An antibody Fv against a bAvd-like protein from Eubacterium

The surface this antibody covers is mostly helix, with a short loop at the target's N-terminus along one edge. Lysines, arginines and acidic side chains lie among tyrosines and small aliphatic groups. The target is a bAvd-like domain-containing protein from Eubacterium, and the sequence here may be just one domain of it.

Target: MTESRTLQKIKDMIAYANKALLHFPKIERGGMVQEIKQSMYHLLRLCIQCDQKFYKKNTLQEMSTEKEYIQSLIGIAANRDHKYLDMKKYEIWSNYLVEIGKLIGARMRAESKKS

Starting Fv: VH: EVKLHQSGAELVNPGASVKISCKAPGYLFLAASVEWVKQRPGHGLEWIGEINSFTGSTNYNEKFKDKATFTADTSSNTAYMQLSSLTSDDSAVYYCAKGLFIYWGQGTTVTVSS VL: DIELTQSPSSMYASLGERVTITCKASQDDVVILNWFQQKPGKSPKTLIYHADQLADGVPSRFSGSGSGQDYSLIISSLEFEDMGIYYCLQDSYSSFTFGGGTKLELK

Predicted complex (target, then binder):
Amino acid sequence: MTESRTLQKIKDMIAYANKALLHFPKIERGGMVQEIKQSMYHLLRLCIQCDQKFYKKNTLQEMSTEKEYIQSLIGIAANRDHKYLDMKKYEIWSNYLVEIGKLIGARMRAESKKS
Amino acid sequence: EVKLHQSGAELVNPGASVKISCKAPGYLFLAASVEWVKQRPGHGLEWIGEINSFTGSTNYNEKFKDKATFTADTSSNTAYMQLSSLTSDDSAVYYCAKGLFIYWGQGTTVTVSS
Amino acid sequence: DIELTQSPSSMYASLGERVTITCKASQDDVVILNWFQQKPGKSPKTLIYHADQLADGVPSRFSGSGSGQDYSLIISSLEFEDMGIYYCLQDSYSSFTFGGGTKLELK
């Protein structure tokens, strides 16, 4: 089965993220950990929907927003006050998000050319 | 700037196997799949396949599914490609790549003797 | 699999000339299309990613364009260091395909 490059990369990010989230404090299990997981799984669902549709514009826009939300959440987790995520883990996770963002962007440009 | 490091050149007999390594920085190794590419003289670039370095999941070009086997070792940040049942057609430069083909290894020359 | 047909397979060009290399995909809507330069004895180097995005550190004389099935790499004014082999690549799906390459030589 051939899956989209975007879907493949979202799955790769989730696998990494689940490992990184194990090191967050217990108090955050129902807080930041839950919020990050829910956002990543929502991005995964949006990508599956996007790959099944012919007209993808709205779904790609939602994916772009969700990706930026995840980026913001891990930025909060890594900041000086929280330090739930060390700089190495933050950089790895951000590299996944940058790659996913580039793929979403390319697909959005392609979608804008449909009539 | 960032380079992947591949193992050195190999001179091997027909019918033998060879194993090529590709080492990346830890932050890069975990973040993306490792792609493997073949280049023969006078022939362009051919994608062999890929391995997800974190999950171990593989995806092979159908042309190479019986020729190449990928593994990865997260403890050493090293991916491996084994080529089996070598023939003269397997004499080539083999590259690894990561990051949507932005980061490339220096290449590993495999020469299958006659 | 998606096939990529590059044209020409080789060409000669003069310094300062505008050079256009084309890549035709067998399937419509192949947007994740990259261009690489390879000089003798060197690894490939990314020039253009995702059809029209210039990679970091690549001179502005390089550009990419295209949509659907037809993609082009353009060198606005050829320089000596631009000699080499150029490849396109599609990576829209998990099975990647390279074009056959275009050898660019000084006239």

All structures here are computed, and computation rather than measurement also decides whether a swap strengthens binding, weakens it or leaves it alone. Numbering runs sequentially along each chain, not by an antibody scheme. Binder residues are marked heavy or light, and unmarked ones belong to the target.

At the start, heavy Glu50 forms a salt bridge with Arg5, heavy Asn52 hydrogen-bonds to Asp12, and heavy Phe54 lies against Ala15, Tyr16 and Lys19. The light chain reaches Thr2 and Arg5 with CDR-L3 and also covers the stretch from Lys102 to Lys113. Each round alters the incumbent, the best design so far, and is compared with it.

Round 1. Adding light S92L and light Y93Q to the binder should make binding tighter. In CDR-L3, light Ser92 has a main-chain hydrogen bond with Arg5, and light Tyr93 rests on Thr2. Neither replacement keeps a consistent hold on the target, and light Val31 loses touch with Ala110. The contacts do not explain the gain, and neither swap can be credited alone. Both are carried forward.

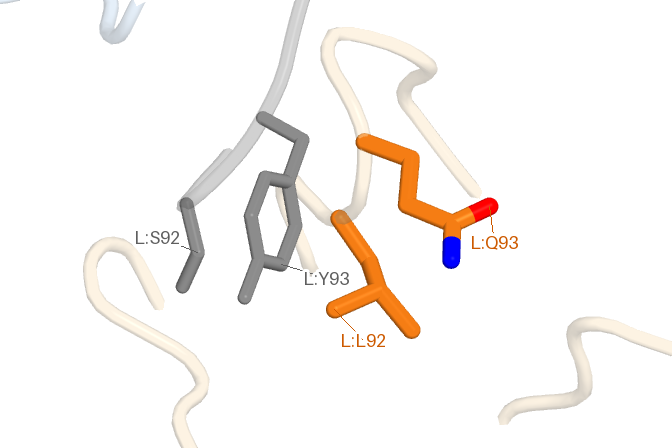
Light S92L and Y93Q with the old binder laid onto the new pose, old side chains gray and new ones orange; target residues, blue in the close-ups, are too distant to be drawn here. These views use one predicted model apiece and draw its polar contacts as dashes; the discussion ignores those that don't recur across predictions.

Round 2. The complex with the heavy G99N, light H50Q variant is predicted to be far weaker than the incumbent's. Heavy Gly99 in CDR-H3 only grazes Glu99, while light His50 in CDR-L2 lies against Lys102 and Ala106. The variant cannot be placed reliably, so there are no new contacts to read. Losing the flat histidine ring may matter, as may giving the glycine a side chain, but the pairing leaves this open. Both swaps are dropped.

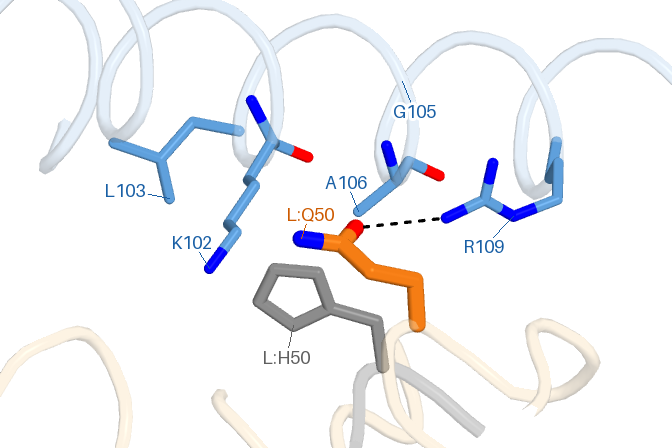
Light H50Q beside the target's Lys102, Leu103, Gly105, Ala106 and Arg109.

Round 3. After heavy S33Y and heavy E50D, modelled binding deteriorates sharply. Heavy Ser33 in CDR-H1 sits at the edge of contact with Lys9, and heavy Glu50 in CDR-H2 pairs with Arg5. Again no dependable pose emerges. Aspartate keeps the charge but is a carbon shorter and might not reach the arginine, while tyrosine needs much more room than serine. Either could be responsible, and neither is kept.

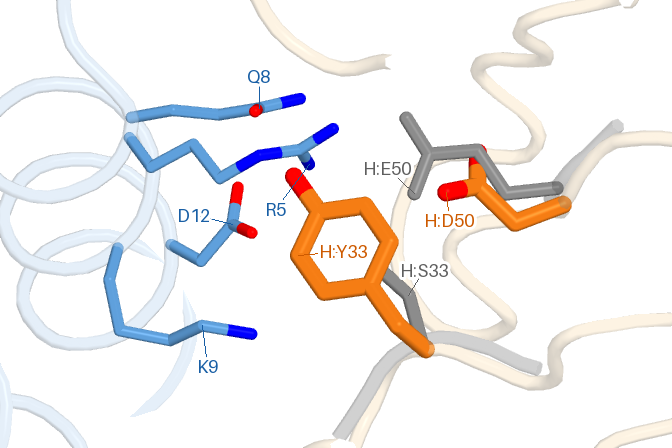
Heavy S33Y and E50D laid onto the earlier design's pose, with the target's Arg5, Gln8, Lys9 and Asp12.

Round 4. The predicted affinity conferred by heavy F54Y exceeds that of the incumbent. In the incumbent's model, this CDR-H2 phenylalanine covers Ala15 and Tyr16. Tyrosine covers both and reaches Lys19 as well. A ring with a polar tip plausibly suits a patch where nonpolar surface meets a lysine, although no hydrogen bond from the hydroxyl appears. The swap joins the incumbent.

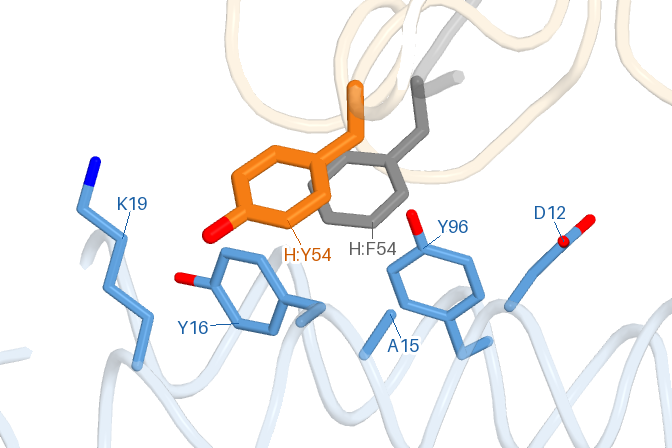
Heavy F54Y with the target's Asp12, Ala15, Tyr16, Lys19 and Tyr96.

Round 5. Heavy S33Y and heavy G99L modify the binder together, and its computed affinity falls steeply. Heavy Ser33 now hydrogen-bonds to Lys9, and heavy Gly99 still just brushes Glu99. Both small residues become bulky ones, and the variant has no trustworthy placement. The tyrosine is a suspect because round 3 shares it, but it has not yet been seen alone. The incumbent stays.

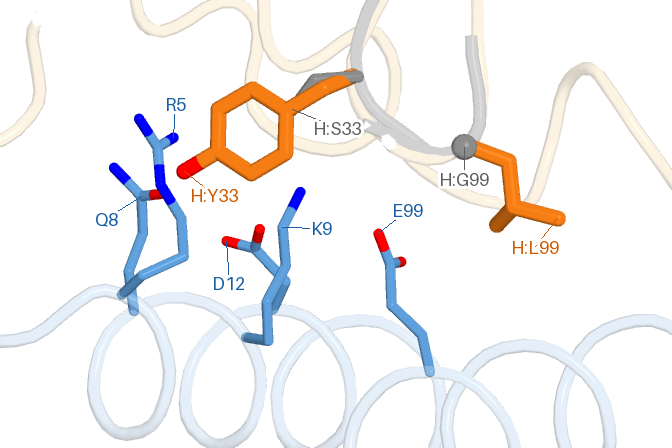
Heavy S33Y and G99L laid onto the earlier design's pose, with the target's Arg5, Gln8, Lys9, Asp12 and Glu99.

Round 6. Should heavy S33Y be adopted by itself, the target is expected to be held far more weakly. The serine's hydrogen bond to Lys9 gives way to a complex that cannot be modelled with confidence. The likely reading is that a short hydroxyl side chain fits beside Lys9 and a large ring disturbs the fit. This swap is enough to account for rounds 3 and 5, which therefore say little about its partners. The serine remains.

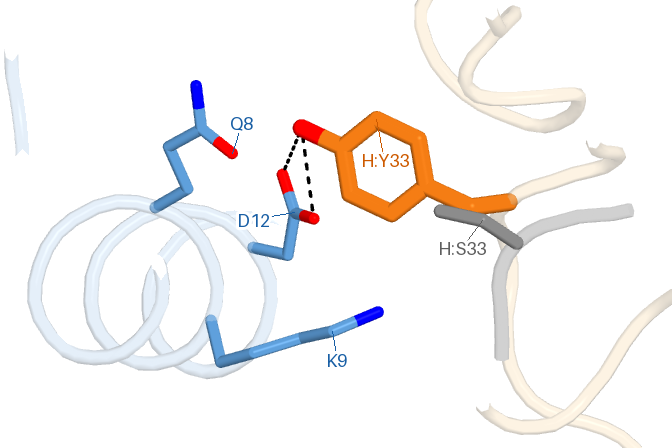
Heavy S33Y near the target's Gln8, Lys9 and Asp12.

Round 7. Introducing heavy A32P and heavy N52D should tighten binding. Heavy Ala32 in CDR-H1 hardly meets Glu99, whereas proline settles against Asn95, Tyr96 and Glu99, and its ring may also stiffen the loop. Heavy Asn52 hydrogen-bonds to Asp12. The aspartate replacing it forms a salt bridge with Lys9 and both touches and hydrogen-bonds to Tyr96, at the price of sitting close to the like charge of Asp12.

The neighbours shift too. Heavy Leu30 gains Glu91 but loses its backbone hydrogen bond to Tyr96, heavy Ala31 leaves Asn95, and heavy Tyr54 trades Lys19 for Ile92. The new contacts seem to outweigh the losses and the repulsion, though the credit cannot be divided between the swaps. Both are kept.

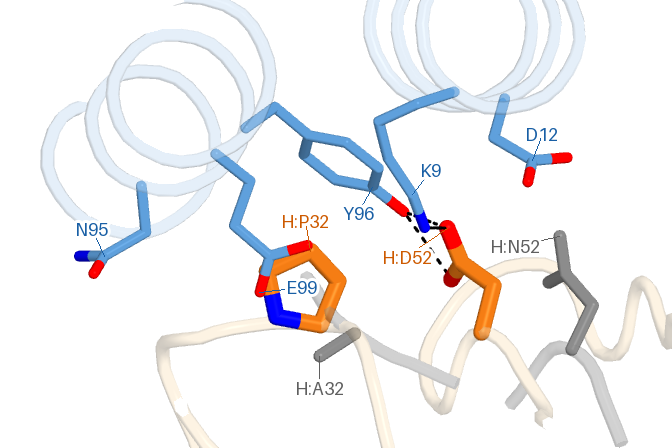
Heavy N52D and A32P among the target's Lys9, Asp12, Asn95, Tyr96 and Glu99.

Round 8. The variant with heavy Y54W and light S94Y is predicted to bind less tightly than the incumbent. Tryptophan retains the tyrosine's contacts with Tyr16 and Ile92 and adds Tyr96. In CDR-L3, light Ser94 touches Thr2, and its replacement spreads over Thr2, Glu3 and Ser4. Heavy Leu100 also picks up Leu103. Wider contact does not translate into a better result here, and the contacts do not show which larger ring is at fault. Both are discarded.

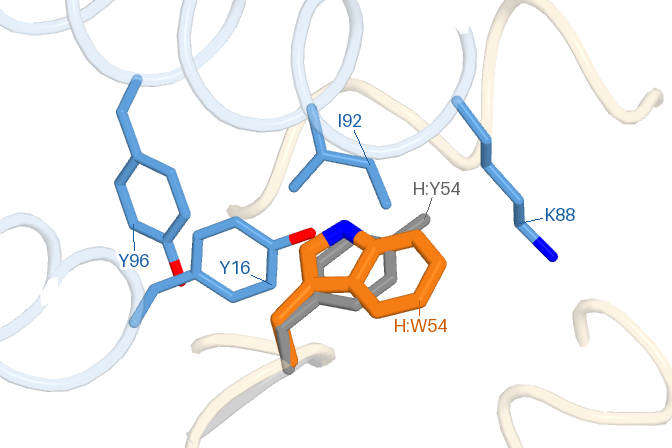
Heavy Y54W with the target's Tyr16, Lys88, Ile92 and Tyr96.

Round 9. Computed binding after heavy T55F and light S94N is much poorer. Heavy Thr55 in CDR-H2 lies against Asp12 and hydrogen-bonds to it, while phenylalanine, with no hydroxyl, touches Ala15 instead. Light Asn94 exchanges the serine's contact with Thr2 for contact and hydrogen bonds with Arg5. Heavy Leu30 gains a backbone hydrogen bond to Asn95, and heavy Tyr54 reaches Tyr96. Removing a polar partner from Asp12 is a plausible cost, but neither swap is isolated and neither is retained.

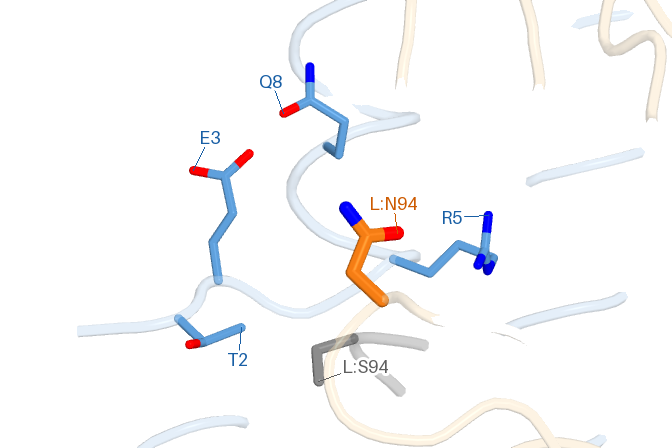
Light S94N with the target's Thr2, Glu3, Arg5 and Gln8.

Round 10. The modelled affinity conferred by heavy S57H roughly equals the incumbent's. Serine and histidine at this CDR-H2 position both hydrogen-bond to Asp12, so one polar group appears simply to stand in for another. Light Ser94 gains a backbone hydrogen bond to Arg5 without evident benefit. The incumbent is unchanged.

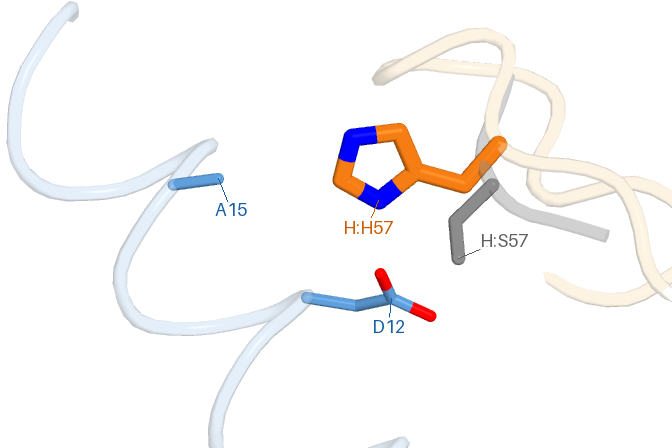
Heavy S57H beside the target's Asp12 and Ala15.

Round 11. Light H50Y is the swap, and predicted affinity rises. In the incumbent's model light His50 rests on Ala106, and tyrosine covers Lys102 as well. The larger ring probably makes better use of the nonpolar surface offered by the alanine's methyl group and the lysine's carbon chain. Light Ser94 again forms a backbone hydrogen bond to Arg5, but round 10 suggests that this counts for little. The tyrosine is carried forward.

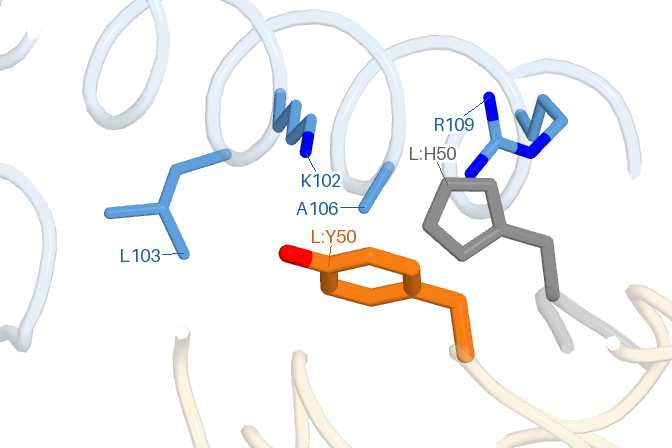
Light H50Y with the target's Lys102, Leu103, Ala106 and Arg109.

Round 12. Should heavy L30T and light L92F be adopted, the target is expected to be held about as tightly. Heavy Leu30 in CDR-H1 leans on Lys88 and Glu91, whereas threonine touches Ile92 and hydrogen-bonds to Asn95. Light position 92 stays clear of the target as either leucine or phenylalanine, and light Ser94 adds a main-chain hydrogen bond with Glu3. This looks like an even exchange of contacts, and the pair is left out.

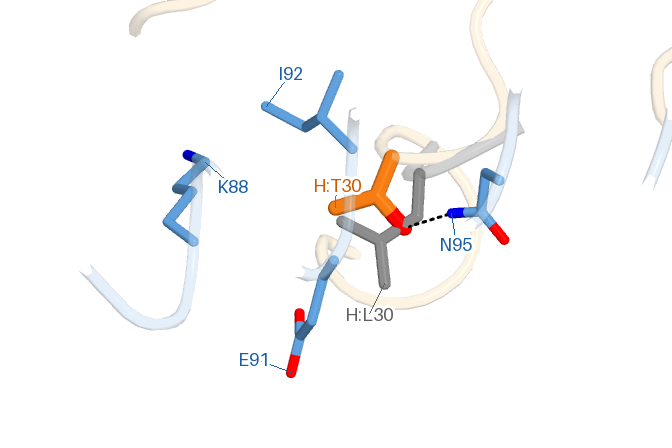
Heavy L30T among the target's Lys88, Glu91, Ile92 and Asn95.

Round 13. Adding heavy S57N should make little difference to binding. Heavy Ser57 only skims Asp12 in the current model, and asparagine makes a hydrogen bond to it. The bond between light Ser94 and Glu3 also recurs. With serine, histidine and asparagine all comparable, heavy position 57 seems tolerant of polar residues, perhaps because water competes for the same bond. The serine stays.

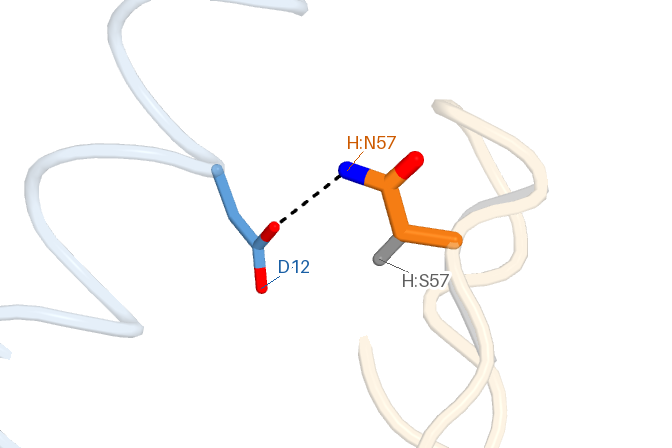
Heavy S57N next to the target's Asp12.

Round 14. The light V31T variant is predicted to bind about as tightly as the incumbent. Light Val31 in CDR-L1 lies against Arg107. Threonine, similar in shape but polar, makes only glancing contact with Arg5 and Ala106, and light Ser94 loses its backbone hydrogen bond to Arg5. Neither lost contact seems to carry much weight. The valine is retained.

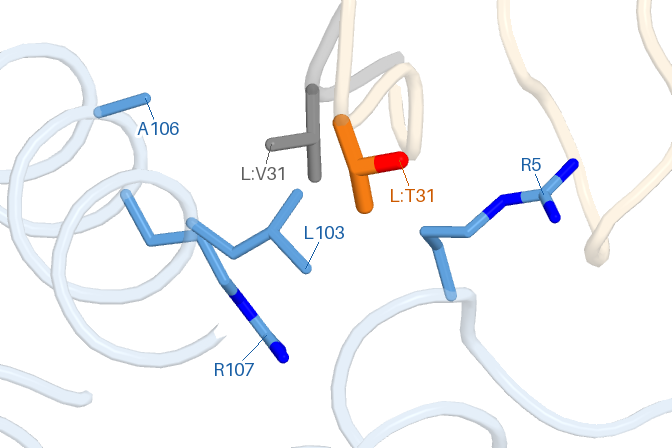
Light V31T with the target's Arg5, Leu103, Ala106 and Arg107.

Round 15. Modelled binding after heavy Y54I deteriorates. Isoleucine still meets Tyr16 and Ile92, but the backbone hydrogen bond between heavy Tyr54 and Lys19 disappears. Heavy Thr55 also loses Ala15, while heavy Leu30 gains a backbone hydrogen bond to Asn95. A short branched side chain probably fills this patch less well than a flat ring, and may shift the loop. Since tyrosine also outdoes phenylalanine, greasiness alone does not seem sufficient. The swap is dropped.

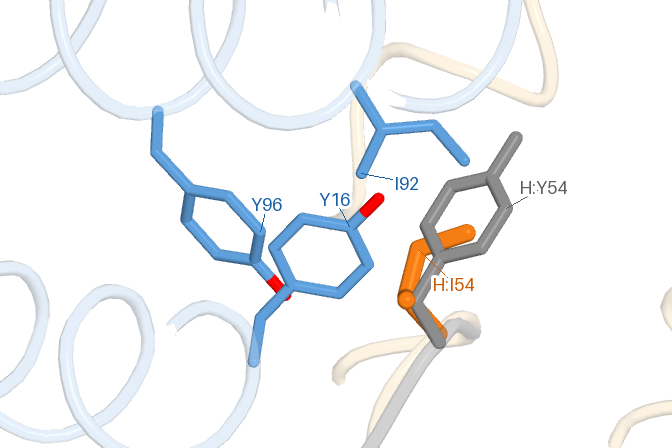
Heavy Y54I with the target's Tyr16, Ile92 and Tyr96.

Round 16. The computed affinity conferred by heavy G99L is on a par with the incumbent's. Neither glycine nor leucine makes lasting contact with the target, though light Ser94 gains a hydrogen bond to Gln8. In this background the position evidently has room for a side chain, which supports attributing round 5 to heavy S33Y. The glycine stays.

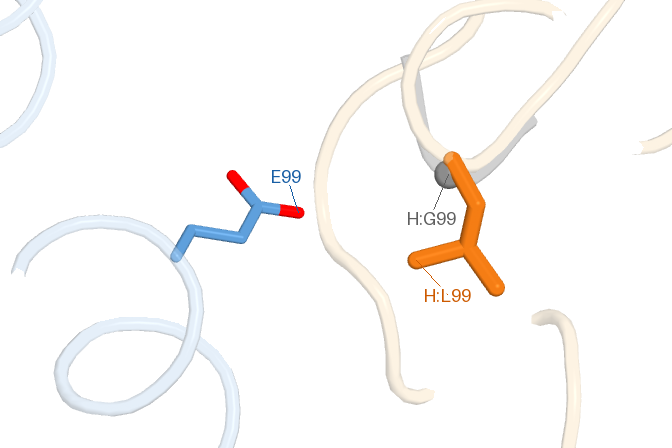
Heavy G99L near the target's Glu99.

Round 17. Heavy S33Y and light Y50H go in together, and predicted affinity falls a long way. This time the tyrosine can be placed: it replaces the serine's hydrogen bond to Lys9 with one to Asp12 and presses against Lys9, Asp12 and Tyr96. Light His50 keeps contact with Lys102 and Ala106 and adds a hydrogen bond to Arg109, while light Ser94 bonds to Gln8. These contacts do not explain the loss, but it agrees with rounds 6 and 11, where each position alone favors the incumbent's residue. Neither swap is kept.

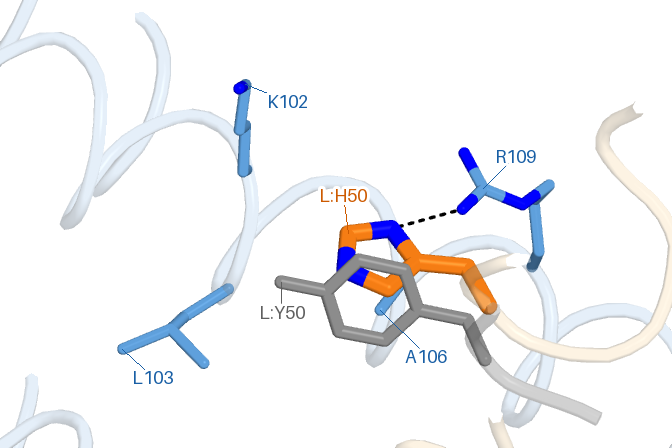
Light Y50H with the target's Lys102, Leu103, Ala106 and Arg109.

The best design overall is the incumbent from round 11, carrying heavy A32P, N52D and F54Y and light H50Y, S92L and Y93Q. Its interface is modelled with confidence, and it is predicted to bind far better than the starting Fv.

Final Fv: VH: EVKLHQSGAELVNPGASVKISCKAPGYLFLAPSVEWVKQRPGHGLEWIGEIDSYTGSTNYNEKFKDKATFTADTSSNTAYMQLSSLTSDDSAVYYCAKGLFIYWGQGTTVTVSS VL: DIELTQSPSSMYASLGERVTITCKASQDDVVILNWFQQKPGKSPKTLIYYADQLADGVPSRFSGSGSGQDYSLIISSLEFEDMGIYYCLQDLQSSFTFGGGTKLELK

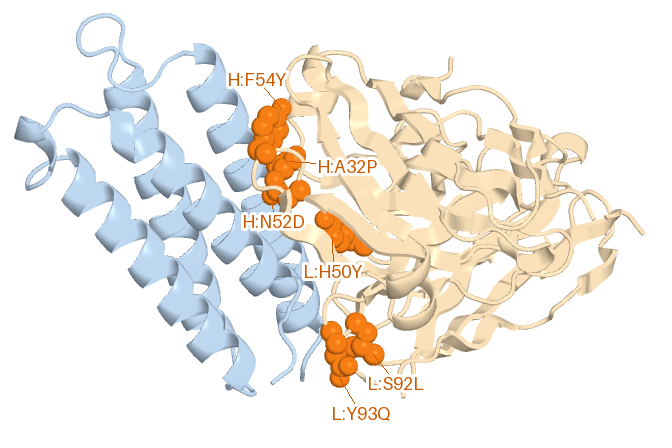
The whole final complex, with the target pale blue, the binder pale orange and the side chains that differ from the start as orange spheres.

The predictions favor tyrosine at two places: heavy 54, against Tyr16 and Ile92 and beside Lys19, and light 50, over Lys102 and Ala106. They favor a small serine at heavy 33, hydrogen-bonded to Lys9, and the pairing of heavy Pro32 with heavy Asp52 around Tyr96, although the aspartate's salt bridge to Lys9 is absent from the final model. Light Leu92 and Gln93 are also favored as a pair, for no visible reason.

In the final model, acidic side chains meet the target's basic ones, with heavy Glu50 and light Asp91 at Arg5 and light Asp52 at Lys113. Light Phe96 lies against Arg5 and light Ile32 against Leu103. None of these is tested alone, so their importance is inferred from the structure. Heavy 57, heavy 99 and light 31 tolerate the single swaps tried without gaining from them.

The predictions argue most strongly against tyrosine at heavy 33, and also against isoleucine at heavy 54. Replacing heavy Thr55 or light Ser94, putting tryptophan at heavy 54, and combining heavy G99N with light H50Q call for caution, though that evidence comes only from paired swaps. Extra contacts are not enough on this surface, and the models favor side chains whose size and polarity match the spot they cover.